The target is a bacterial MOSC domain-containing protein.

Target sequence: MAKMAFNMVFTKHPNGTYEPSRKVKLGKELSGPGKYFSHSNYFGPINIADLSGCEIEAVEEGDTLVIKEFS

Starting nanobody, numbered sequentially along the chain: QVQLVESGGGLVQAGGSLRLSCAASGRTLSTYSMGWFRQAPGKEREIVGAIFLRGGATYYADSVRGRVTISRDYAQNTVYLQMNSLKPEDTAVYYCAASESRRIEIDARPSYFDYWGQGTQVTVSS

Predicted complex (target, then binder):
Amino acid sequence: MAKMAFNMVFTKHPNGTYEPSRKVKLGKELSGPGKYFSHSNYFGPINIADLSGCEIEAVEEGDTLVIKEFS
Amino acid sequence: QVQLVESGGGLVQAGGSLRLSCAASGRTLSTYSMGWFRQAPGKEREIVGAIFLRGGATYYADSVRGRVTISRDYAQNTVYLQMNSLKPEDTAVYYCAASESRRIEIDARPSYFDYWGQGTQVTVSS
Repeated sequence: MAKMAFNMVFTKHPNGTYEPSRKVKLGKELSGPGKYFSHSNYFGPINIADLSGCEIEAVEEGDTLVIKEFS
Repeated sequence: QVQLVESGGGLVQAGGSLRLSCAASGRTLSTYSMGWFRQAPGKEREIVGAIFLRGGATYYADSVRGRVTISRDYAQNTVYLQMNSLKPEDTAVYYCAASESRRIEIDARPSYFDYWGQGTQVTVSS
């Protein structure tokens, strides 16, 4: 399991949205570049826009970063 | 030490709504992440949803997402679980839980919560 900054996984755009920088999985949900999250647009079970100051714990599964925890 | 007391459970028909309350005492809610769990007979206790210390971020289990809302009232030191469109499968004892942890685990398990209420029964009839 690897620990990384939120900003290494999600890019914040000027309009206040967050885009994955690579293929990611959170719970059962897959996402990746070209998808945008906000306070009104959840990534699966979690509103990740509220977590921009956190660290992410994740594991690599193939080309996908599987997110396990925010801290 | 925080003490948690759930209330608002009862019998409700399918499609109905119910609001559970979790009154906290001993400590202010602002120092805890708060979770709601449920346990049906013969099943493991499972998360329903949580509201975390960090930014008030919320988590809802897939089985209830879109049907439940967690909220806090700091003046009354109380956390609520609003449940809508109830199904017989929602029948369970519902527990309020508190954690001092700043972690947000995607598979939030009961072991991450330190303080628990006694539970309130929700029964959804068809």

All structures and binding outcomes here were computed, not measured.

The first mutant, I104G in the binder's CDR3, was predicted to bind less well than the starting design. I104 had rested against the target's L51 and made a backbone hydrogen bond with its F70. With glycine, the complex could not be placed reliably. Glycine can still make backbone bonds, but losing the side chain and adding flexibility probably loosened this stretch.

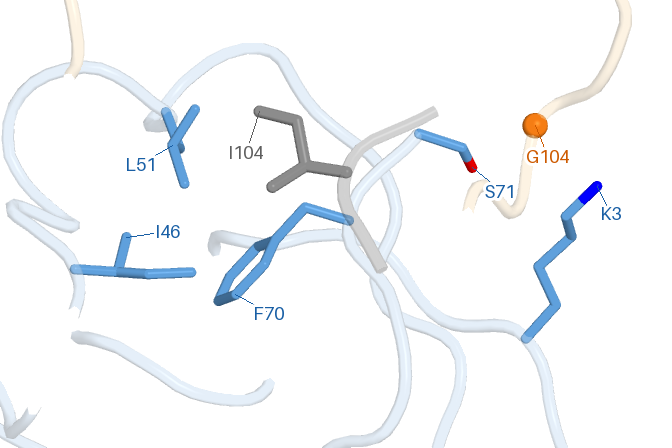
I104G laid onto the earlier design's pose near target residues I46, L51 and F70, with the old side chain gray, the new one orange and the target's residues blue. Only one of the repeated predictions is pictured each time, with dashes for its possible hydrogen bonds; the discussion ignores those that don't recur across predictions.

Upon I106L, also in CDR3, the modelled complex formed less readily. I106 had nestled among the target's L26, K68 and F70, its backbone hydrogen-bonded to K68. The leucine mutant gave no trustworthy pose. The two side chains are equally large, so shape probably mattered: isoleucine branches next to the backbone, which suits an extended chain lying along a target strand.

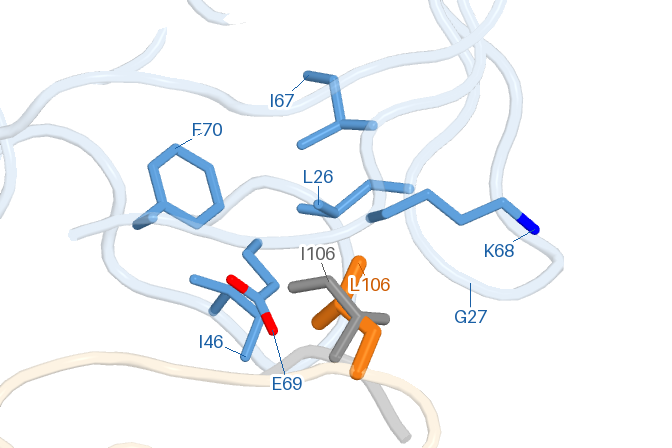
I106L with target residues L26, K68 and F70.

Y59R, in CDR2, didn't move predicted binding appreciably. The tyrosine had lain against the target's P45 and I46, a nonpolar patch on a loop, while arginine found no lasting contact. The contacts don't explain why that loss cost so little. The starting design stayed in place.

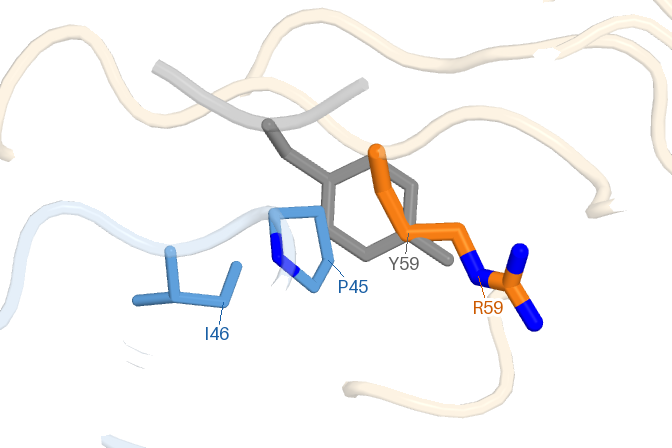
Y59R with target residues P45 and I46.

The CDR3 replacement R103Y weakened predicted binding. R103 had leaned on the target's E69 and formed a salt bridge with it, and the tyrosine mutant had no dependable pose. A neutral ring cannot replace that charge pairing, which may have helped hold the loop on the target.

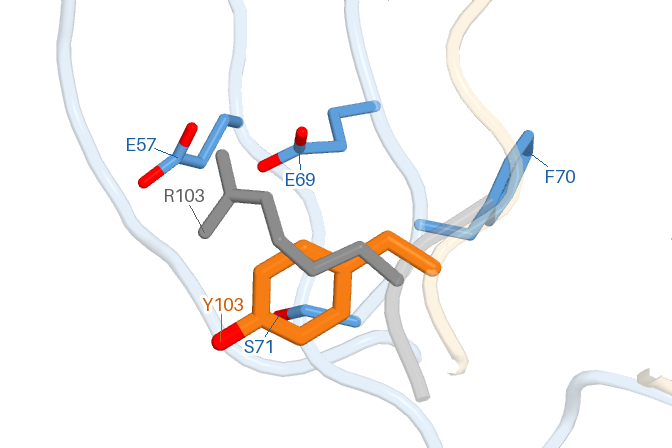
R103Y with target residues E57, E69, F70 and S71.

The Y112A mutant, altered late in CDR3, roughly matched the starting design in predicted binding. Y112 had only grazed the target's E69, and alanine made no consistent contact, so the ring seemed to contribute little. The replacement was not kept.

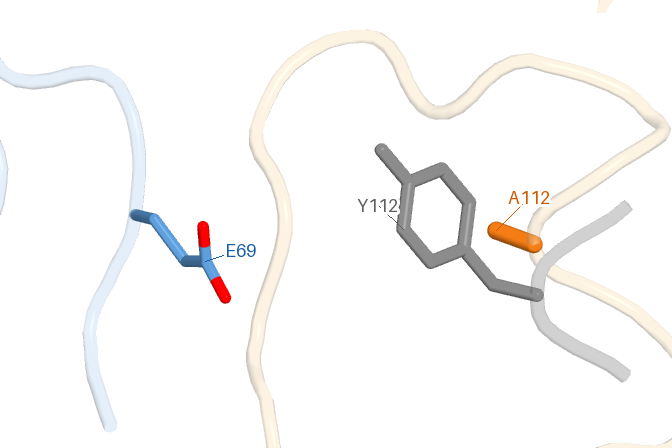
Y112A with target residue E69.

With G55V in CDR2, the modelled complex formed far more readily. Glycine had just brushed the target's D50, and valine only brushed D50 and L51, both in a helix.

More changed elsewhere. The binder's F52 settled against the target's I46, and its Y60 against the target's Y42. Meanwhile, binder residues R54 and I104 lost their packing with the target's C54 and L51 respectively, and the salt bridge from binder D62 to target K28 disappeared. Valine may have restricted the CDR2 backbone and seated the binder differently. This mutant became the best design so far.

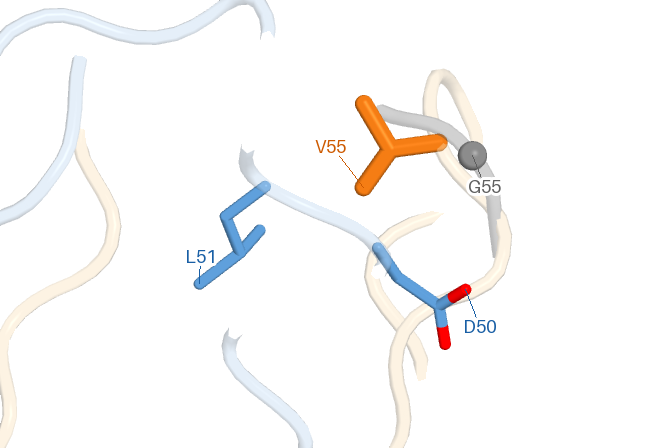
G55V with target residues D50 and L51.

Next came T58W, in CDR2, which severely impaired predicted binding. T58 had hydrogen-bonded to the target's Y42. Tryptophan instead pressed against the target's I46 and L51 and made a backbone hydrogen bond with its N47, while binder residues R65 and I106 picked up contacts with target Y42 and I46 respectively.

In exchange, the binder's F52 came away from I46, its A57 left L51, and its I106 lost the backbone bond to target K68. The bulky ring appears to have made room for itself at the expense of both CDR2 and CDR3.

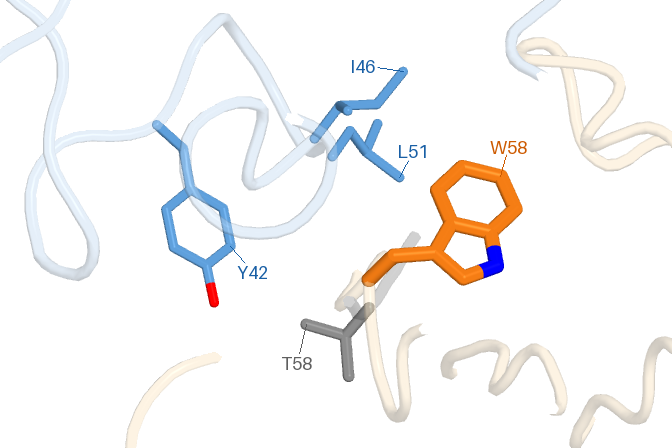
T58W with target residues Y42, I46 and L51.

Y59M in the binder's CDR2 reduced predicted binding. Methionine touched the target's P45 and I46 just as tyrosine had. A flat ring may fit against proline better than a flexible chain does, but arginine had been tolerated here in the starting design, so a simple need for a ring does not explain the result.

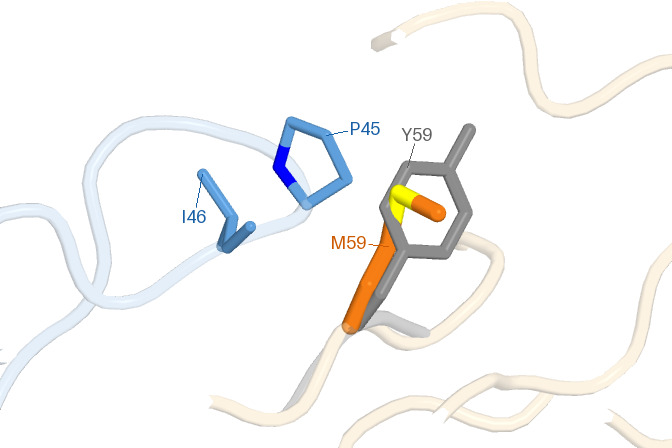
Y59M with target residues P45 and I46.

The E105T mutant, changed in CDR3, was predicted to underperform the best design so far. E105 had lain against the target's E69, putting like charges close together. Threonine kept the contact and removed the repulsion, yet fared worse. Perhaps its short side chain covered E69 less well than the longer glutamate had.

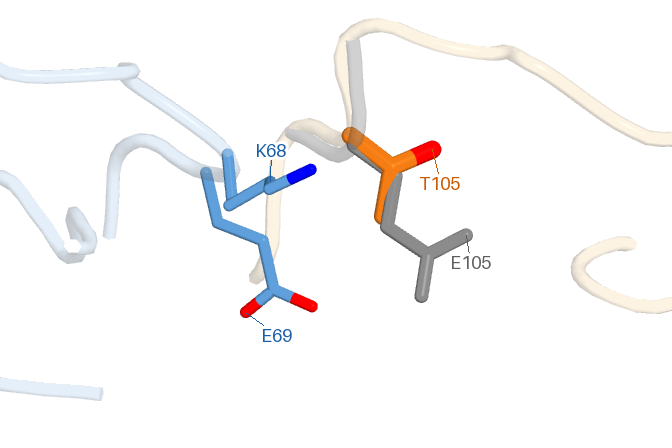
E105T with target residues K68 and E69.

When I106M was introduced in CDR3, the computed complex formed less readily. Methionine kept isoleucine's contacts with the target's L26, K68 and F70, including the backbone bond to K68. It also reached the target's I46, as did the binder's A57. The extra contacts did not pay off. Like leucine, methionine lacks a branch next to the backbone, which again suggested that isoleucine's shape suited this site.

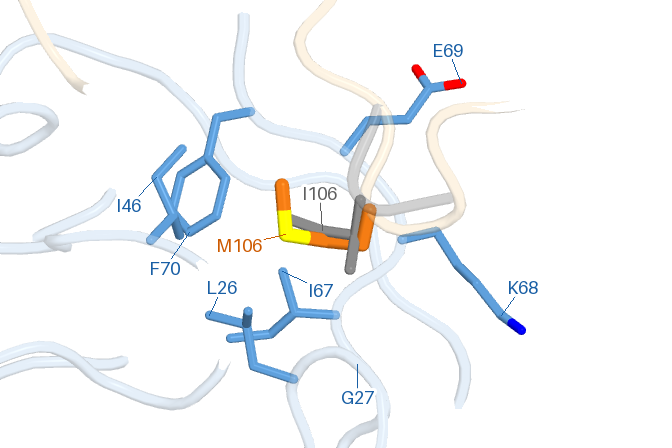
I106M with target residues L26, I46, K68 and F70.

T58R, in CDR2, improved predicted binding. Threonine's hydrogen bond to the target's Y42 gave way to glancing contacts with Y42, P45, I46 and N47, and the binder's neighboring A57 gained contact with I46. Unlike tryptophan, slender and flexible arginine could presumably lie along this target loop without displacing its neighbors, though such light contacts leave the gain only partly explained. T58R joined G55V in the best design so far.

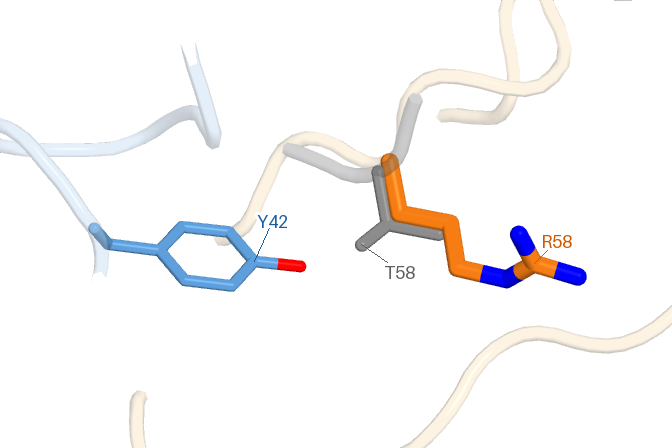
T58R with target residue Y42.

Back in CDR3, R103P greatly weakened predicted binding. In this design, R103 had formed salt bridges with the target's E57 and E69, despite sitting near its positively charged K3. With proline, no reliable pose emerged. Like tyrosine, proline removed the charge, and its ring may also have distorted the backbone just before the stretch that bonds to the target's strand.

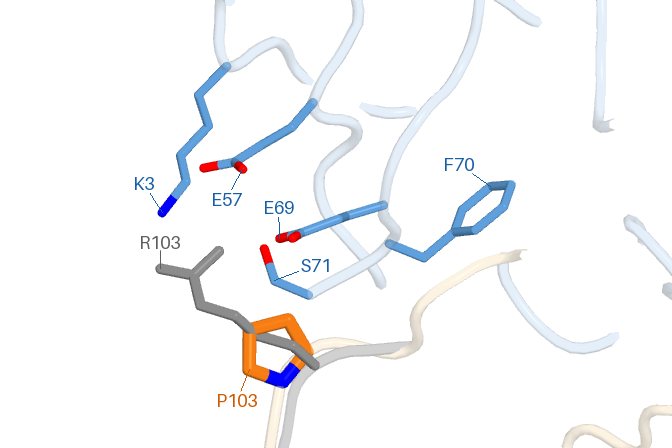
R103P with target residues K3, E57 and E69.

The CDR3 mutant E105R was predicted to outperform the best design so far. Arginine lay against the target's E69 as glutamate had, but without the clash of like charges. Since threonine had also removed that clash and done worse, the benefit probably came from arginine's length, its positive charge or both, although no salt bridge was seen. E105R was carried forward with G55V and T58R.

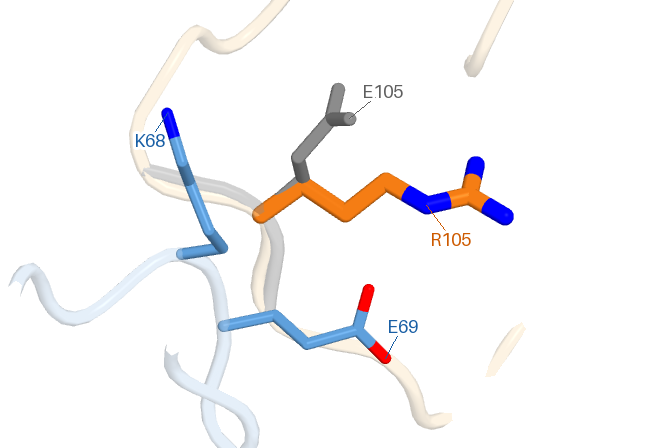
E105R with target residues K68 and E69.

Upon Y112Q, late in CDR3, the modelled complex formed less readily. Neither tyrosine nor glutamine had a persistent contact with the target here, and alanine had been tolerated in the starting design. The contacts offer no explanation for the drop.

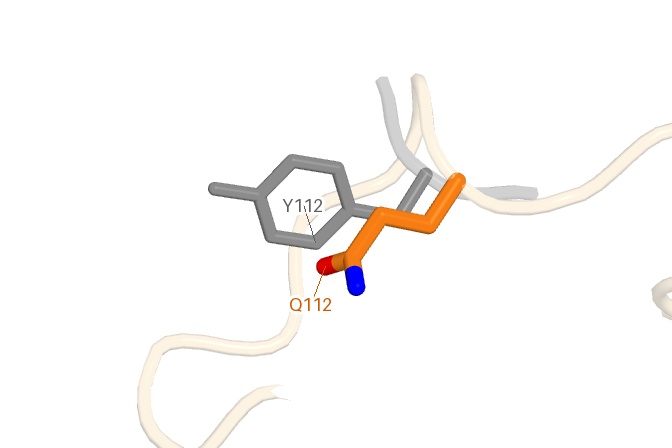
Y112Q, with no target residue close enough to be drawn.

F52Y, in CDR2, made little difference to predicted binding. Both rings rested on the target's I46, which suggested that the shared aromatic surface did the work and the added hydroxyl was incidental. Phenylalanine was retained.

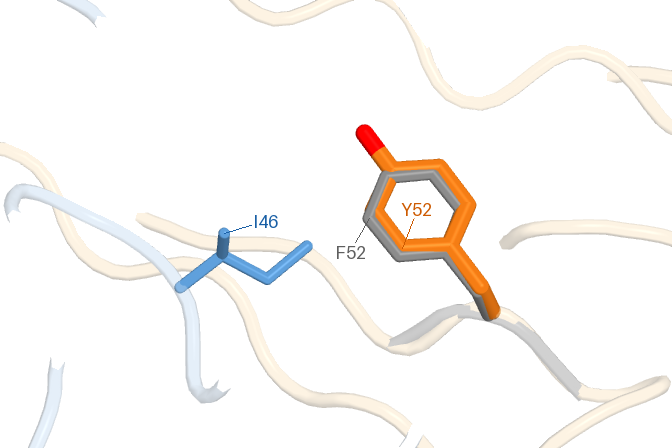
F52Y with target residue I46.

The CDR1 replacement L29S left predicted binding about as it was. Neither leucine nor serine engaged the target consistently, so trading a nonpolar side chain for a small polar one had little to act on at the interface. It was not kept.

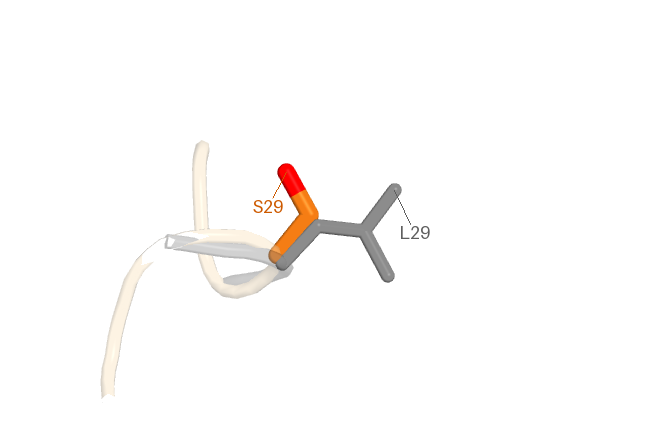
L29S, with no target residue close enough to be drawn.

The I104V mutant, in CDR3, paralleled the best design so far in predicted binding. Both residues sat against the target's F70 and hydrogen-bonded to it through the backbone. Valine is smaller than isoleucine but keeps the branch next to the backbone, which may be why it was tolerated where glycine had not been. Isoleucine stayed.

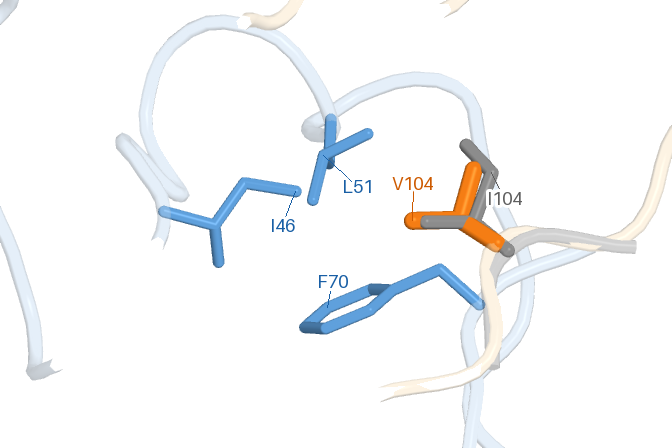
I104V with target residues I46, L51 and F70.

With Y59W in CDR2, the computed complex formed less readily. Tryptophan met the same target residues as tyrosine, P45 and I46, so its larger ring gained no new partner. As with methionine, keeping those contacts was not enough, and the reason for the loss remained unclear.

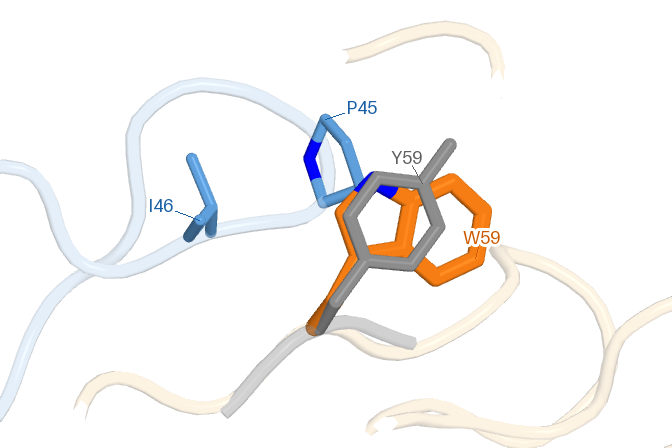
Y59W with target residues P45 and I46.

The best design overall carried G55V, T58R and E105R. It was predicted to bind far better than the starting nanobody, with a confidently modelled interface.

Final sequence: QVQLVESGGGLVQAGGSLRLSCAASGRTLSTYSMGWFRQAPGKEREIVGAIFLRVGARYYADSVRGRVTISRDYAQNTVYLQMNSLKPEDTAVYYCAASESRRIRIDARPSYFDYWGQGTQVTVSS

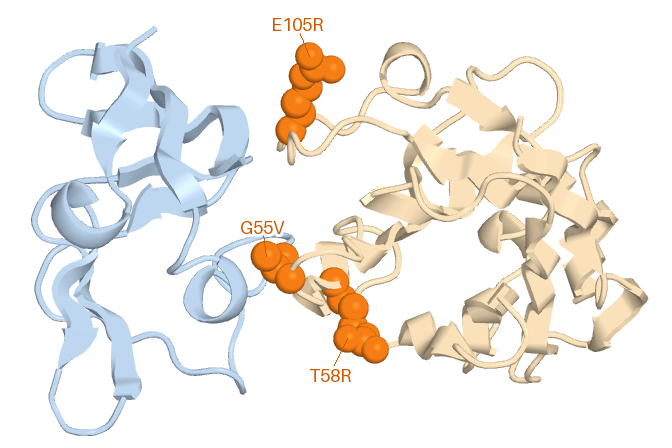
The whole final complex, with the target pale blue, the binder pale orange and the side chains that differ from the start shown as orange spheres.

The predictions favor a binder that holds two parts of this target. The first is the strand from K68 to F70, gripped through backbone hydrogen bonds from binder positions 104 and 106. Those positions favor nonpolar side chains branched next to the backbone: isoleucine or valine at 104, and isoleucine at 106. Beside them, the target's acidic E69 is best met by arginine at binder positions 103 and 105.

The second is the target's loop from Y42 to I46, together with nearby L51. On the binder, this calls for phenylalanine or tyrosine at 52, with A57 against I46 and L51, and Y59 against P45 and I46. Framework residues Y60 and R65 add hydrogen bonds to the backbone of target P45 and G44. Valine at binder position 55 and arginine at 58 are favored even though they touch the target only lightly.

The predictions argue against glycine at 104, leucine or methionine at 106, tyrosine or proline at 103, threonine at 105, tryptophan at 58, methionine or tryptophan at 59, and glutamine at 112. Above all, they favor preserving the fit of both regions over simply adding contacts.